The target is an ATP-binding protein from Actinomycetota, or possibly one domain of it.

Target sequence: MTCPAERAWCVVVPHQPRGARMARHRLSTELVDTIRPGFLADVVAVLAELVGNSVLHAQPLPGEVIRVAWRHHVEGDTDVVQVRVTDGGGAAPPQVRDTDLDSLDGRGLHIVTALATSWGADRDGLGQSVWAELRAPAGEPTAPPGGATAATDLLARR

Starting minibinder, 66 residues: MIELRFNVSKSFRDEVRRIFWYLSKRFSIHPLSIEIGRDDSVSFFTEDEDMAREVRRQIRELQRRQ

Computed backbone of the complex, before any changes:
């Protein structure tokens, strides 16, 4: 009856465009019955940007992979999701620029700045991580309307 | 999938989270997930036996401090 207070996941995907598809699919599958569809779409968009940035601009971790993690918990009536992507690092840390539309670096985290309540980067002995946190009003995820079809859809083909 | 169930006081939830992230970073070639219950229950999920042994070691050490 009662959902867990907090759930977190850490998965590994290839440092390739198909890894981004795998990460999106896995996150969608795990959260589809937990948060509202509109919020899930926002979380997926942020994750896609972080993984895409990693694939395009950073070195992989050993084994040619990226680590992708996310966490969900509820604060009062608010769903809180944090996503995190860890890779081997690269040139400069990810940047957000609101004053230079021609800068490739300034375009890397546009979705994050539009949708996340906070974000940051850190480095540990394993690699470089970029994370983002999103918040939305909580819904009633345990009474599915019978429309949980997106996770069984065509994502595995990409 | 190996489920590892523990009873850990709610007052040590920050320590449980730190252990999860530590293990996810240090031994990260395998998927790892966690559910933290509204009671004292904590469950880790992994497909790897070596990871499972390390989860048990870390949580056992935490439980010794309770």
């Amino acid at each position: 009856m009662t959902c867990p207070a907090e759930r977190a996941w850490c998965v590994v995907v290839p440092h390739q465009p198909r890894g981004a598809r795998m990460a999106r699919h896995r996150l969608s599958t795990e959260l589809v019955d937990t948060i509202r569809p509109g919020f899930l779409a926002d979380v997926v968009a942020v994750l896609a940007e972080l993984v895409g940035n990693s694939v395009l601009h950073a070195q992989p971790l050993p084994g040619e992979v990226i680590r992708v993690a996310w966490r969900h918990h509820v604060e009062g009536d608010t769903d809180v999701v944090q996503v995190r992507v860890t890779d081997g690092g690269g040139a400069a840390p990810p940047q957000v620029r609101d004053t230079d539309l021609d800068s490739l670096d300034g375009r890397g985290l546009h979705i994050v700045t539009a949708l996340a309540t906070s974000w940051g980067a850190d480095r540990d002995g394993l690699g470089q991580s970029v994370w983002a946190e999103l918040r939305a009003p909580a819904g009633e995820p345990t009474a599915p309307p019978g429309g949980a079809t997106a996770a069984t859809d065509l994502l595995a083909r990409r | 999938m190996i489920e590892l169930r523990f009873n850990v006081s709610k007052s040590f939830r920050d320590e449980v989270r730190r252990i999860f992230w530590y293990l996810s970073k240090r031994f990260s070639i395998h998927p790892l997930s966690i559910e933290i219950g509204r009671d004292d229950s904590v469950s880790f999920f992994t497909e790897d036996e070596d990871m499972a042994r390390e989860v048990r070691r870390q949580i056992r050490e935490l439980q010794r401090r309770q």

The site centres on a target strand running from E6 to V12. The binder's second strand pairs with it through backbone hydrogen bonds: L32 to target C10, I34 to target A8, and I36 to target A5 and E6. Between these, binder S33 rests on target W9 and binder E35 forms a salt bridge with target R7. The binder's first helix lies alongside, bringing R17, F20, W21, S24 and K25 into contact.

All structures and changes in binding described here come from a computer model's assessment of predicted interfaces, not from measurement. Every swap is in the binder, and each trial starts from the running best.

## Trial 1: positions 26, 29 and 38

R26→L + I29→G + R38→G makes binding less likely, by the model. Binder R38 had hydrogen-bonded to the backbone of target C3 and lain against A5, while binder I29 grazed target V12 and binder R26 had no lasting partner. The variant cannot be placed reliably. Two new glycines may loosen the loops, but no swap can be singled out.

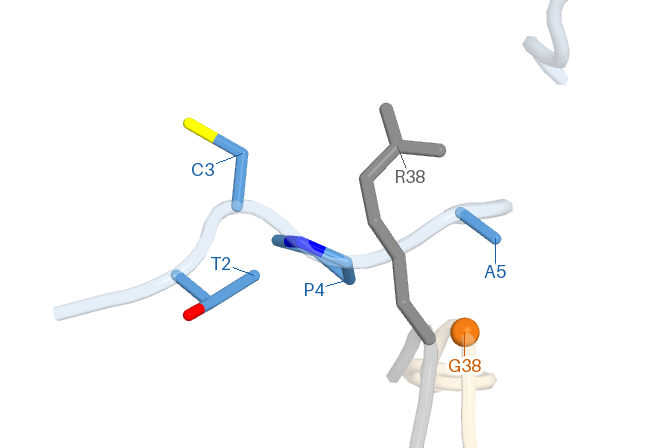
R38→G near target T2, C3, P4 and A5, with the old side chain gray, the new residue orange and the target's residues blue. In every panel, a dashed line is a polar contact in that particular model; the description keeps to bonds found in a majority of the models.

## Trial 2: positions 31 and 35

For P31→K + E35→L, the predicted effect is negative, and no dependable binding geometry emerges. Leucine cannot keep E35's salt bridge with target R7. Lysine adds a positive charge where proline brushed target C10 and V11. Either could contribute.

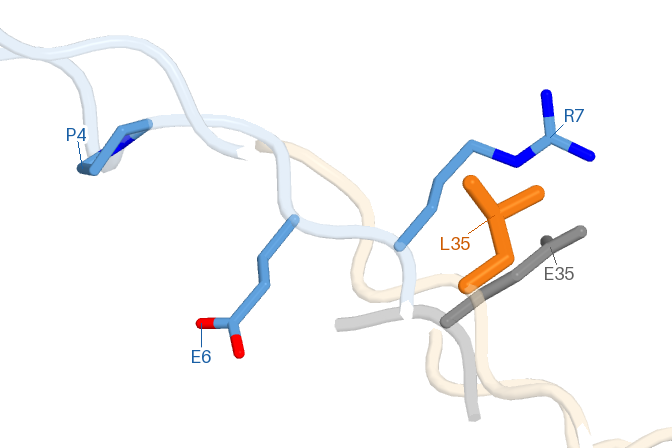
E35→L beside target P4, E6 and R7.

## Trial 3: positions 20 and 32

F20→I + L32→F leaves the prediction about level and is not kept. Binder F32 retains the backbone bond to target C10 and adds packing there. The smaller I20, however, loses F20's contact with target A8 and W9, and binder R17 and S24 lose packing too. Gains and losses may cancel.

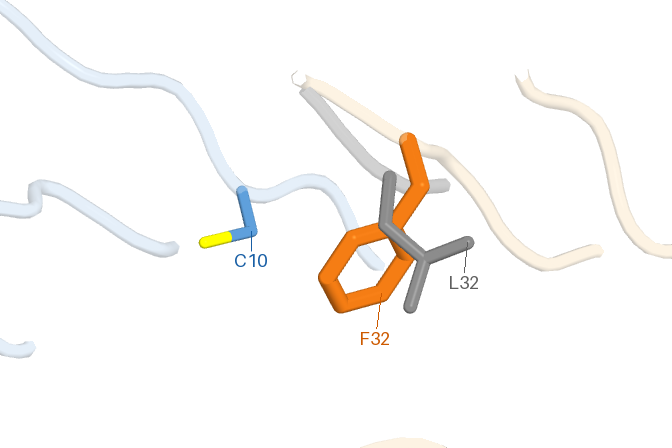
L32→F beside target C10.

## Trial 4: positions 24 and 38

With S24→D + R38→Q, the model finds binding less likely and settles on no clear placement. Aspartate puts a charge where serine sat against target C10, which may be costly to shield from water. Glutamine replaces the arginine that reached target C3 and A5. Their effects cannot be separated.

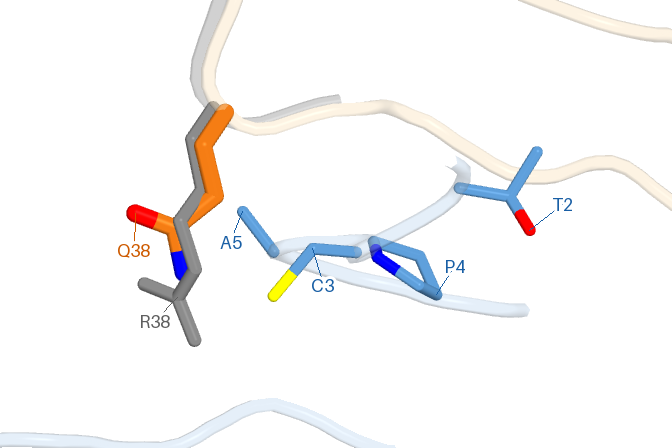
R38→Q near target T2, C3, P4 and A5.

## Trial 5: positions 18 and 32

R18→E + L32→I has a positive predicted effect, and both swaps enter the running best. The contacts do not explain it: binder position 18 has no regular partner before or after, and I32 makes the same backbone bond to target C10. Isoleucine branches at its β-carbon and favors strands, so it may steady the pairing.

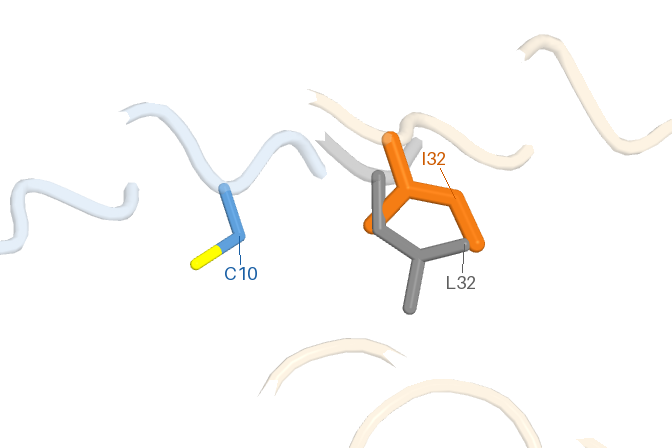
L32→I beside target C10.

## Trial 6: positions 33, 36 and 38

S33→D + I36→F + R38→K is much less likely to bind, by the model, and yields no trustworthy complex. All three positions had touched the target, at W9, at A5 and E6, and at C3 and A5, respectively. A charge against the tryptophan or a bulky ring at the strand's end could upset the pairing.

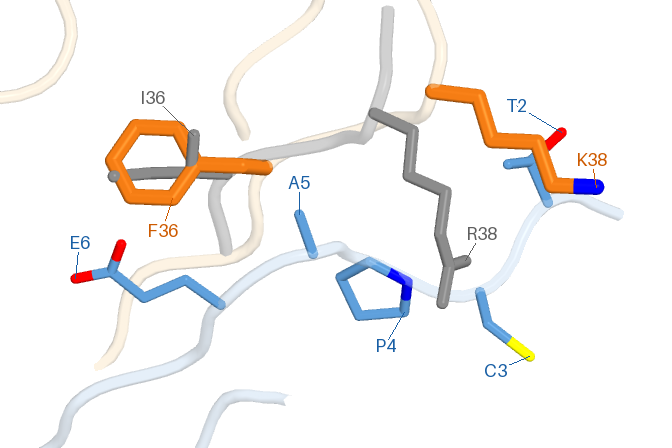
I36→F + R38→K laid onto the earlier design's pose, near target T2 through E6.

## Trial 7: positions 20, 32 and 36

The predicted effect of F20→I + I32→T + I36→P is strongly negative, and the binder's placement becomes uncertain. Proline lacks a backbone amide hydrogen, so it probably disrupts the pairing with target A5 and E6. The binder also gives up its ring over target A8 and W9 and becomes more polar opposite C10.

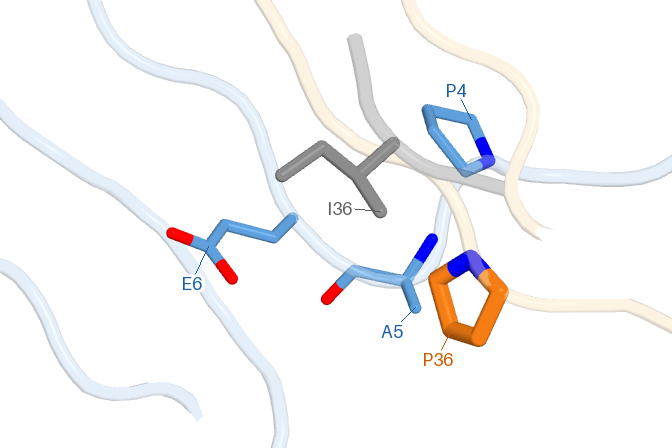
I36→P superimposed on the earlier design's pose, with target P4, A5 and E6.

## Trial 8: position 25

K25→G is roughly neutral in the model, so the running best stands. Lysine had leaned on target L126; glycine only skims target R67, and the binder shifts position. This single swap suggests that the lysine's contact is dispensable.

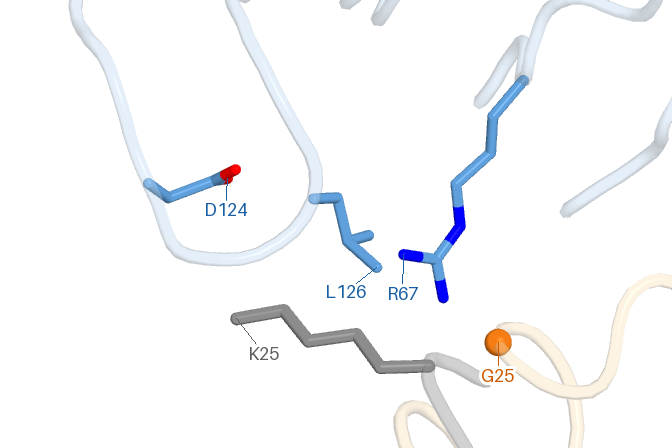
K25→G with target R67, D124 and L126.

## Trial 9: positions 24 and 51

S24→T + M51→V lowers the modelled likelihood of binding. Binder T24 still sits against target C10, though the hydrogen bond to target R67 now involves backbone. Position 51, in the binder's second helix, has no consistent target contact either way. Valine suits helices less well than methionine, so the cost could lie within the binder.

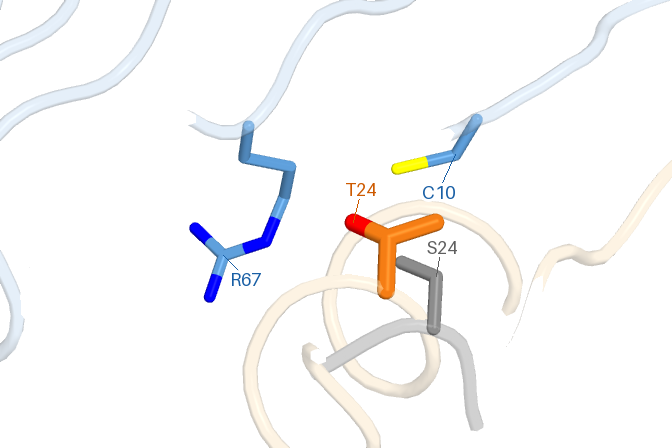
S24→T beside target C10 and R67.

## Trial 10: positions 36 and 37

I36→K + G37→D has a large negative predicted effect, with no credible docked arrangement. Binder I36 had paired with target A5 and E6, and G37 lay just within reach of A5. Although lysine might attract E6, losing a hydrophobic strand residue and a flexible loop glycine may matter more.

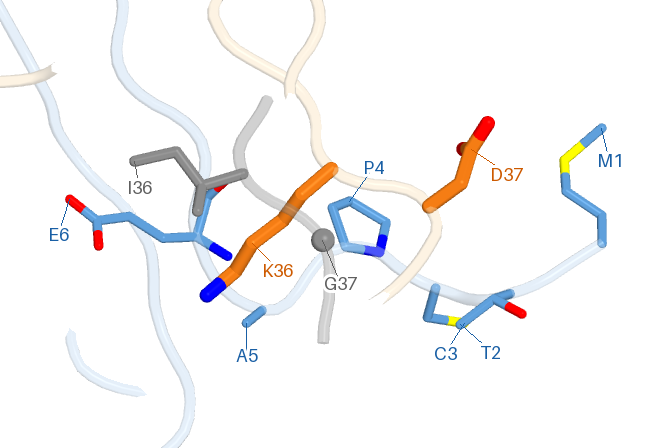
I36→K + G37→D laid onto the earlier design's pose, near target M1 through E6.

## Trial 11: position 31

P31→D makes the design much more likely to bind, by the model, and joins the running best. Proline simply rested on target V11. Aspartate keeps that contact, hydrogen-bonds to the backbone of target V12 and forms a salt bridge with target R26. The gain belongs to this lone swap, probably because it anchors the loop just before the paired strand.

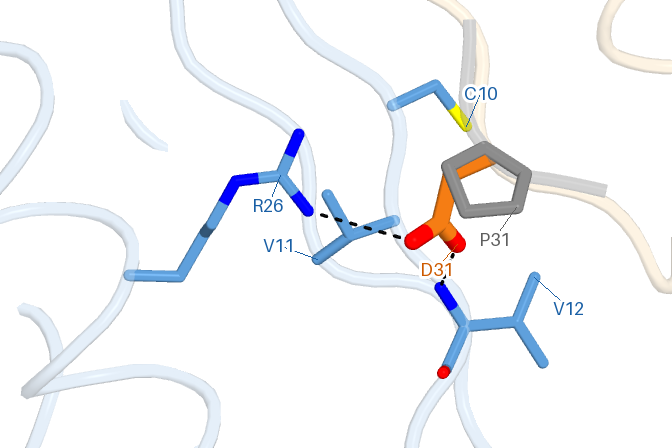
P31→D with target C10, V11, V12 and R26.

## Trial 12: positions 24 and 38

For S24→Y + R38→K, the predicted effect is sharply negative. Tyrosine touches target C10, R67 and L126, trading serine's hydrogen bond to target R67 for one to T86. Binder position 38 moves its contact from target C3 to A5. The ring may be too bulky here despite its added contacts, though the lysine could also be responsible.

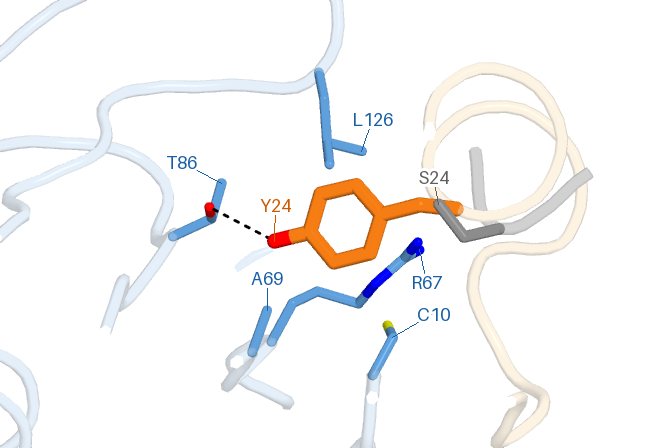
S24→Y among target C10, R67, A69, T86 and L126.

## Trial 13: position 32

After I32→V, the model considers binding far less likely. Valine keeps the backbone bond to target C10 and also packs there, while binder W21 gains contact with target R84. These contacts do not explain the drop. Both residues are β-branched, so branching alone is insufficient; isoleucine's extra carbon may support the binder's own core.

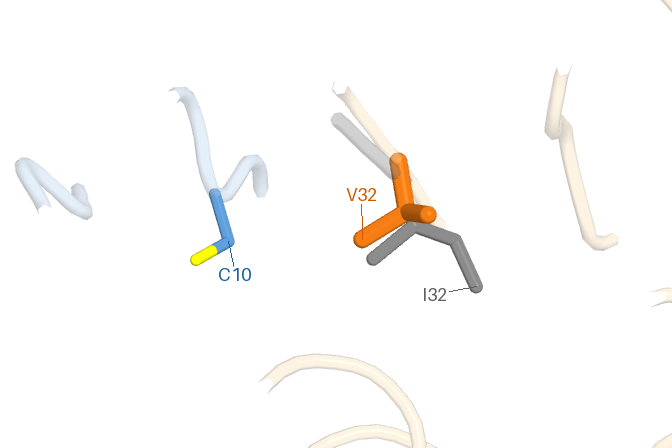
I32→V beside target C10.

## Trial 14: positions 24 and 35

S24→T + E35→D comes out positive in the prediction, and both are carried forward. Threonine preserves serine's contact with target C10 and hydrogen bond to R67. Binder E35 by now only lay against target R7, whereas D35 also restores the salt bridge. That is a plausible source of the gain, although neither swap is tested alone.

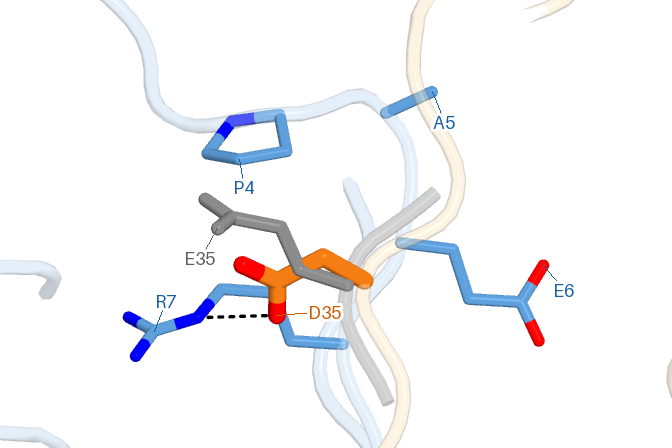
E35→D near target P4, A5, E6 and R7.

## Trial 15: positions 31 and 33

D31→T + S33→T leaves the design much less likely to bind, by the model. Contacts with target V11 and W9 survive, but binder T31 makes neither the salt bridge to target R26 nor the hydrogen bond to V12. Given trial 11, losing the aspartate is the likeliest cause.

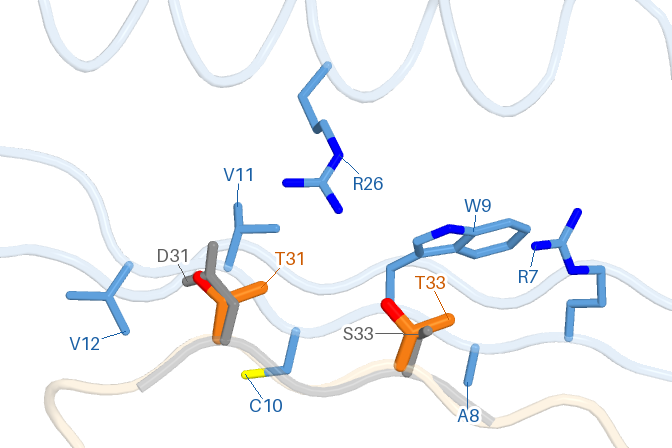
D31→T + S33→T with target R7 through V12 and R26.

## Trial 16: positions 28 and 36

S28→A + I36→L brings little predicted change and is set aside. Leucine reproduces isoleucine's backbone bonds to target A5 and E6 and its packing against E6. Alanine, like serine, only brushes target V12 and R67. Binder position 36 seems to tolerate a similar aliphatic side chain.

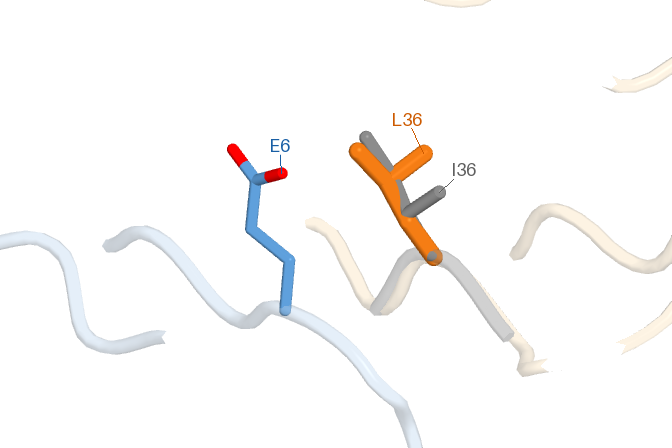
I36→L beside target E6.

## Trial 17: positions 28, 29 and 55

S28→P + I29→R + V55→I is more likely to bind, by the model, and becomes the running best. Binder position 28 exchanges glancing contacts for a backbone hydrogen bond to target R67, while binder T24 loses its side-chain bond to that arginine. Binder R29 only grazes target V12 and R67, and position 55 still has no stable partner. Proline may hold the loop in a useful shape, but its share is unknown.

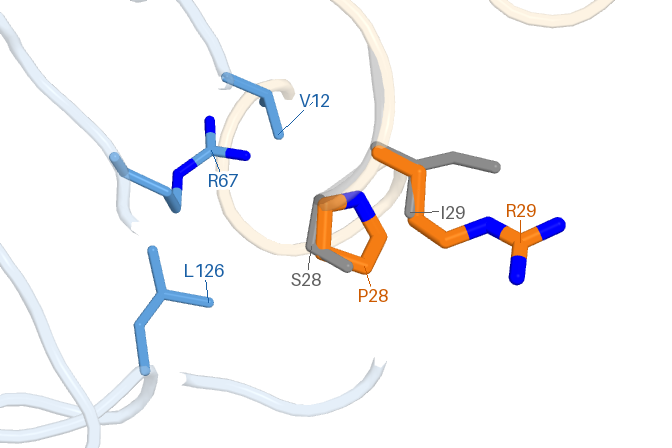
S28→P + I29→R near target V12, R67 and L126.

## What the target wants

The overall best design carries R18→E + S24→T + S28→P + I29→R + P31→D + L32→I + E35→D + V55→I. It is predicted to be much more likely to bind than the start, and its interface is modelled with confidence.

Final sequence: MIELRFNVSKSFRDEVREIFWYLTKRFPRHDISIDIGRDDSVSFFTEDEDMAREIRRQIRELQRRQ

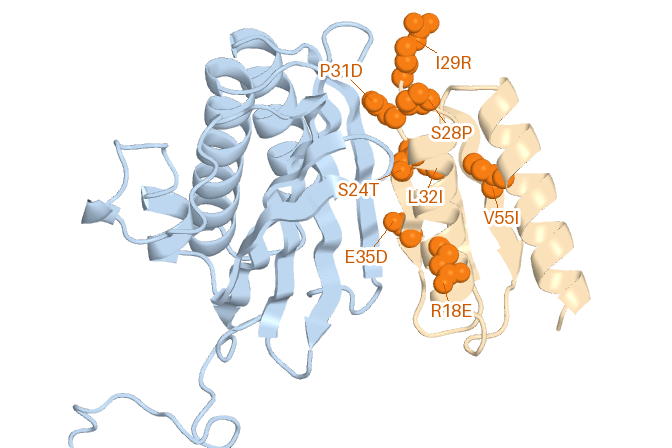
The final complex, with the target pale blue, the binder pale orange and side chains that differ from the start as orange spheres.

The predictions favor a binder strand whose positions 32, 34 and 36 pair with the backbone of target C10, A8 and E6. Isoleucine serves at all three, and leucine appears acceptable at 36. They also favor acidic residues facing the target's arginines: binder D31 for target R26, the clearest single gain, and probably binder D35 for target R7.

On the binder's helix, the favored design keeps R17 against target E6, aromatic F20 over target A8 and W9, and W21 on target A69, though none is tested alone. Position 24 appears to suit a small, uncharged serine or threonine beside target C10, and the backbone at binder position 28 can engage target R67.

The predictions disfavor valine at binder position 32 and, from combined swaps only, losing the acid at 31 or 35, charge or bulk at 24, phenylalanine, proline or lysine at 36, and replacing R38.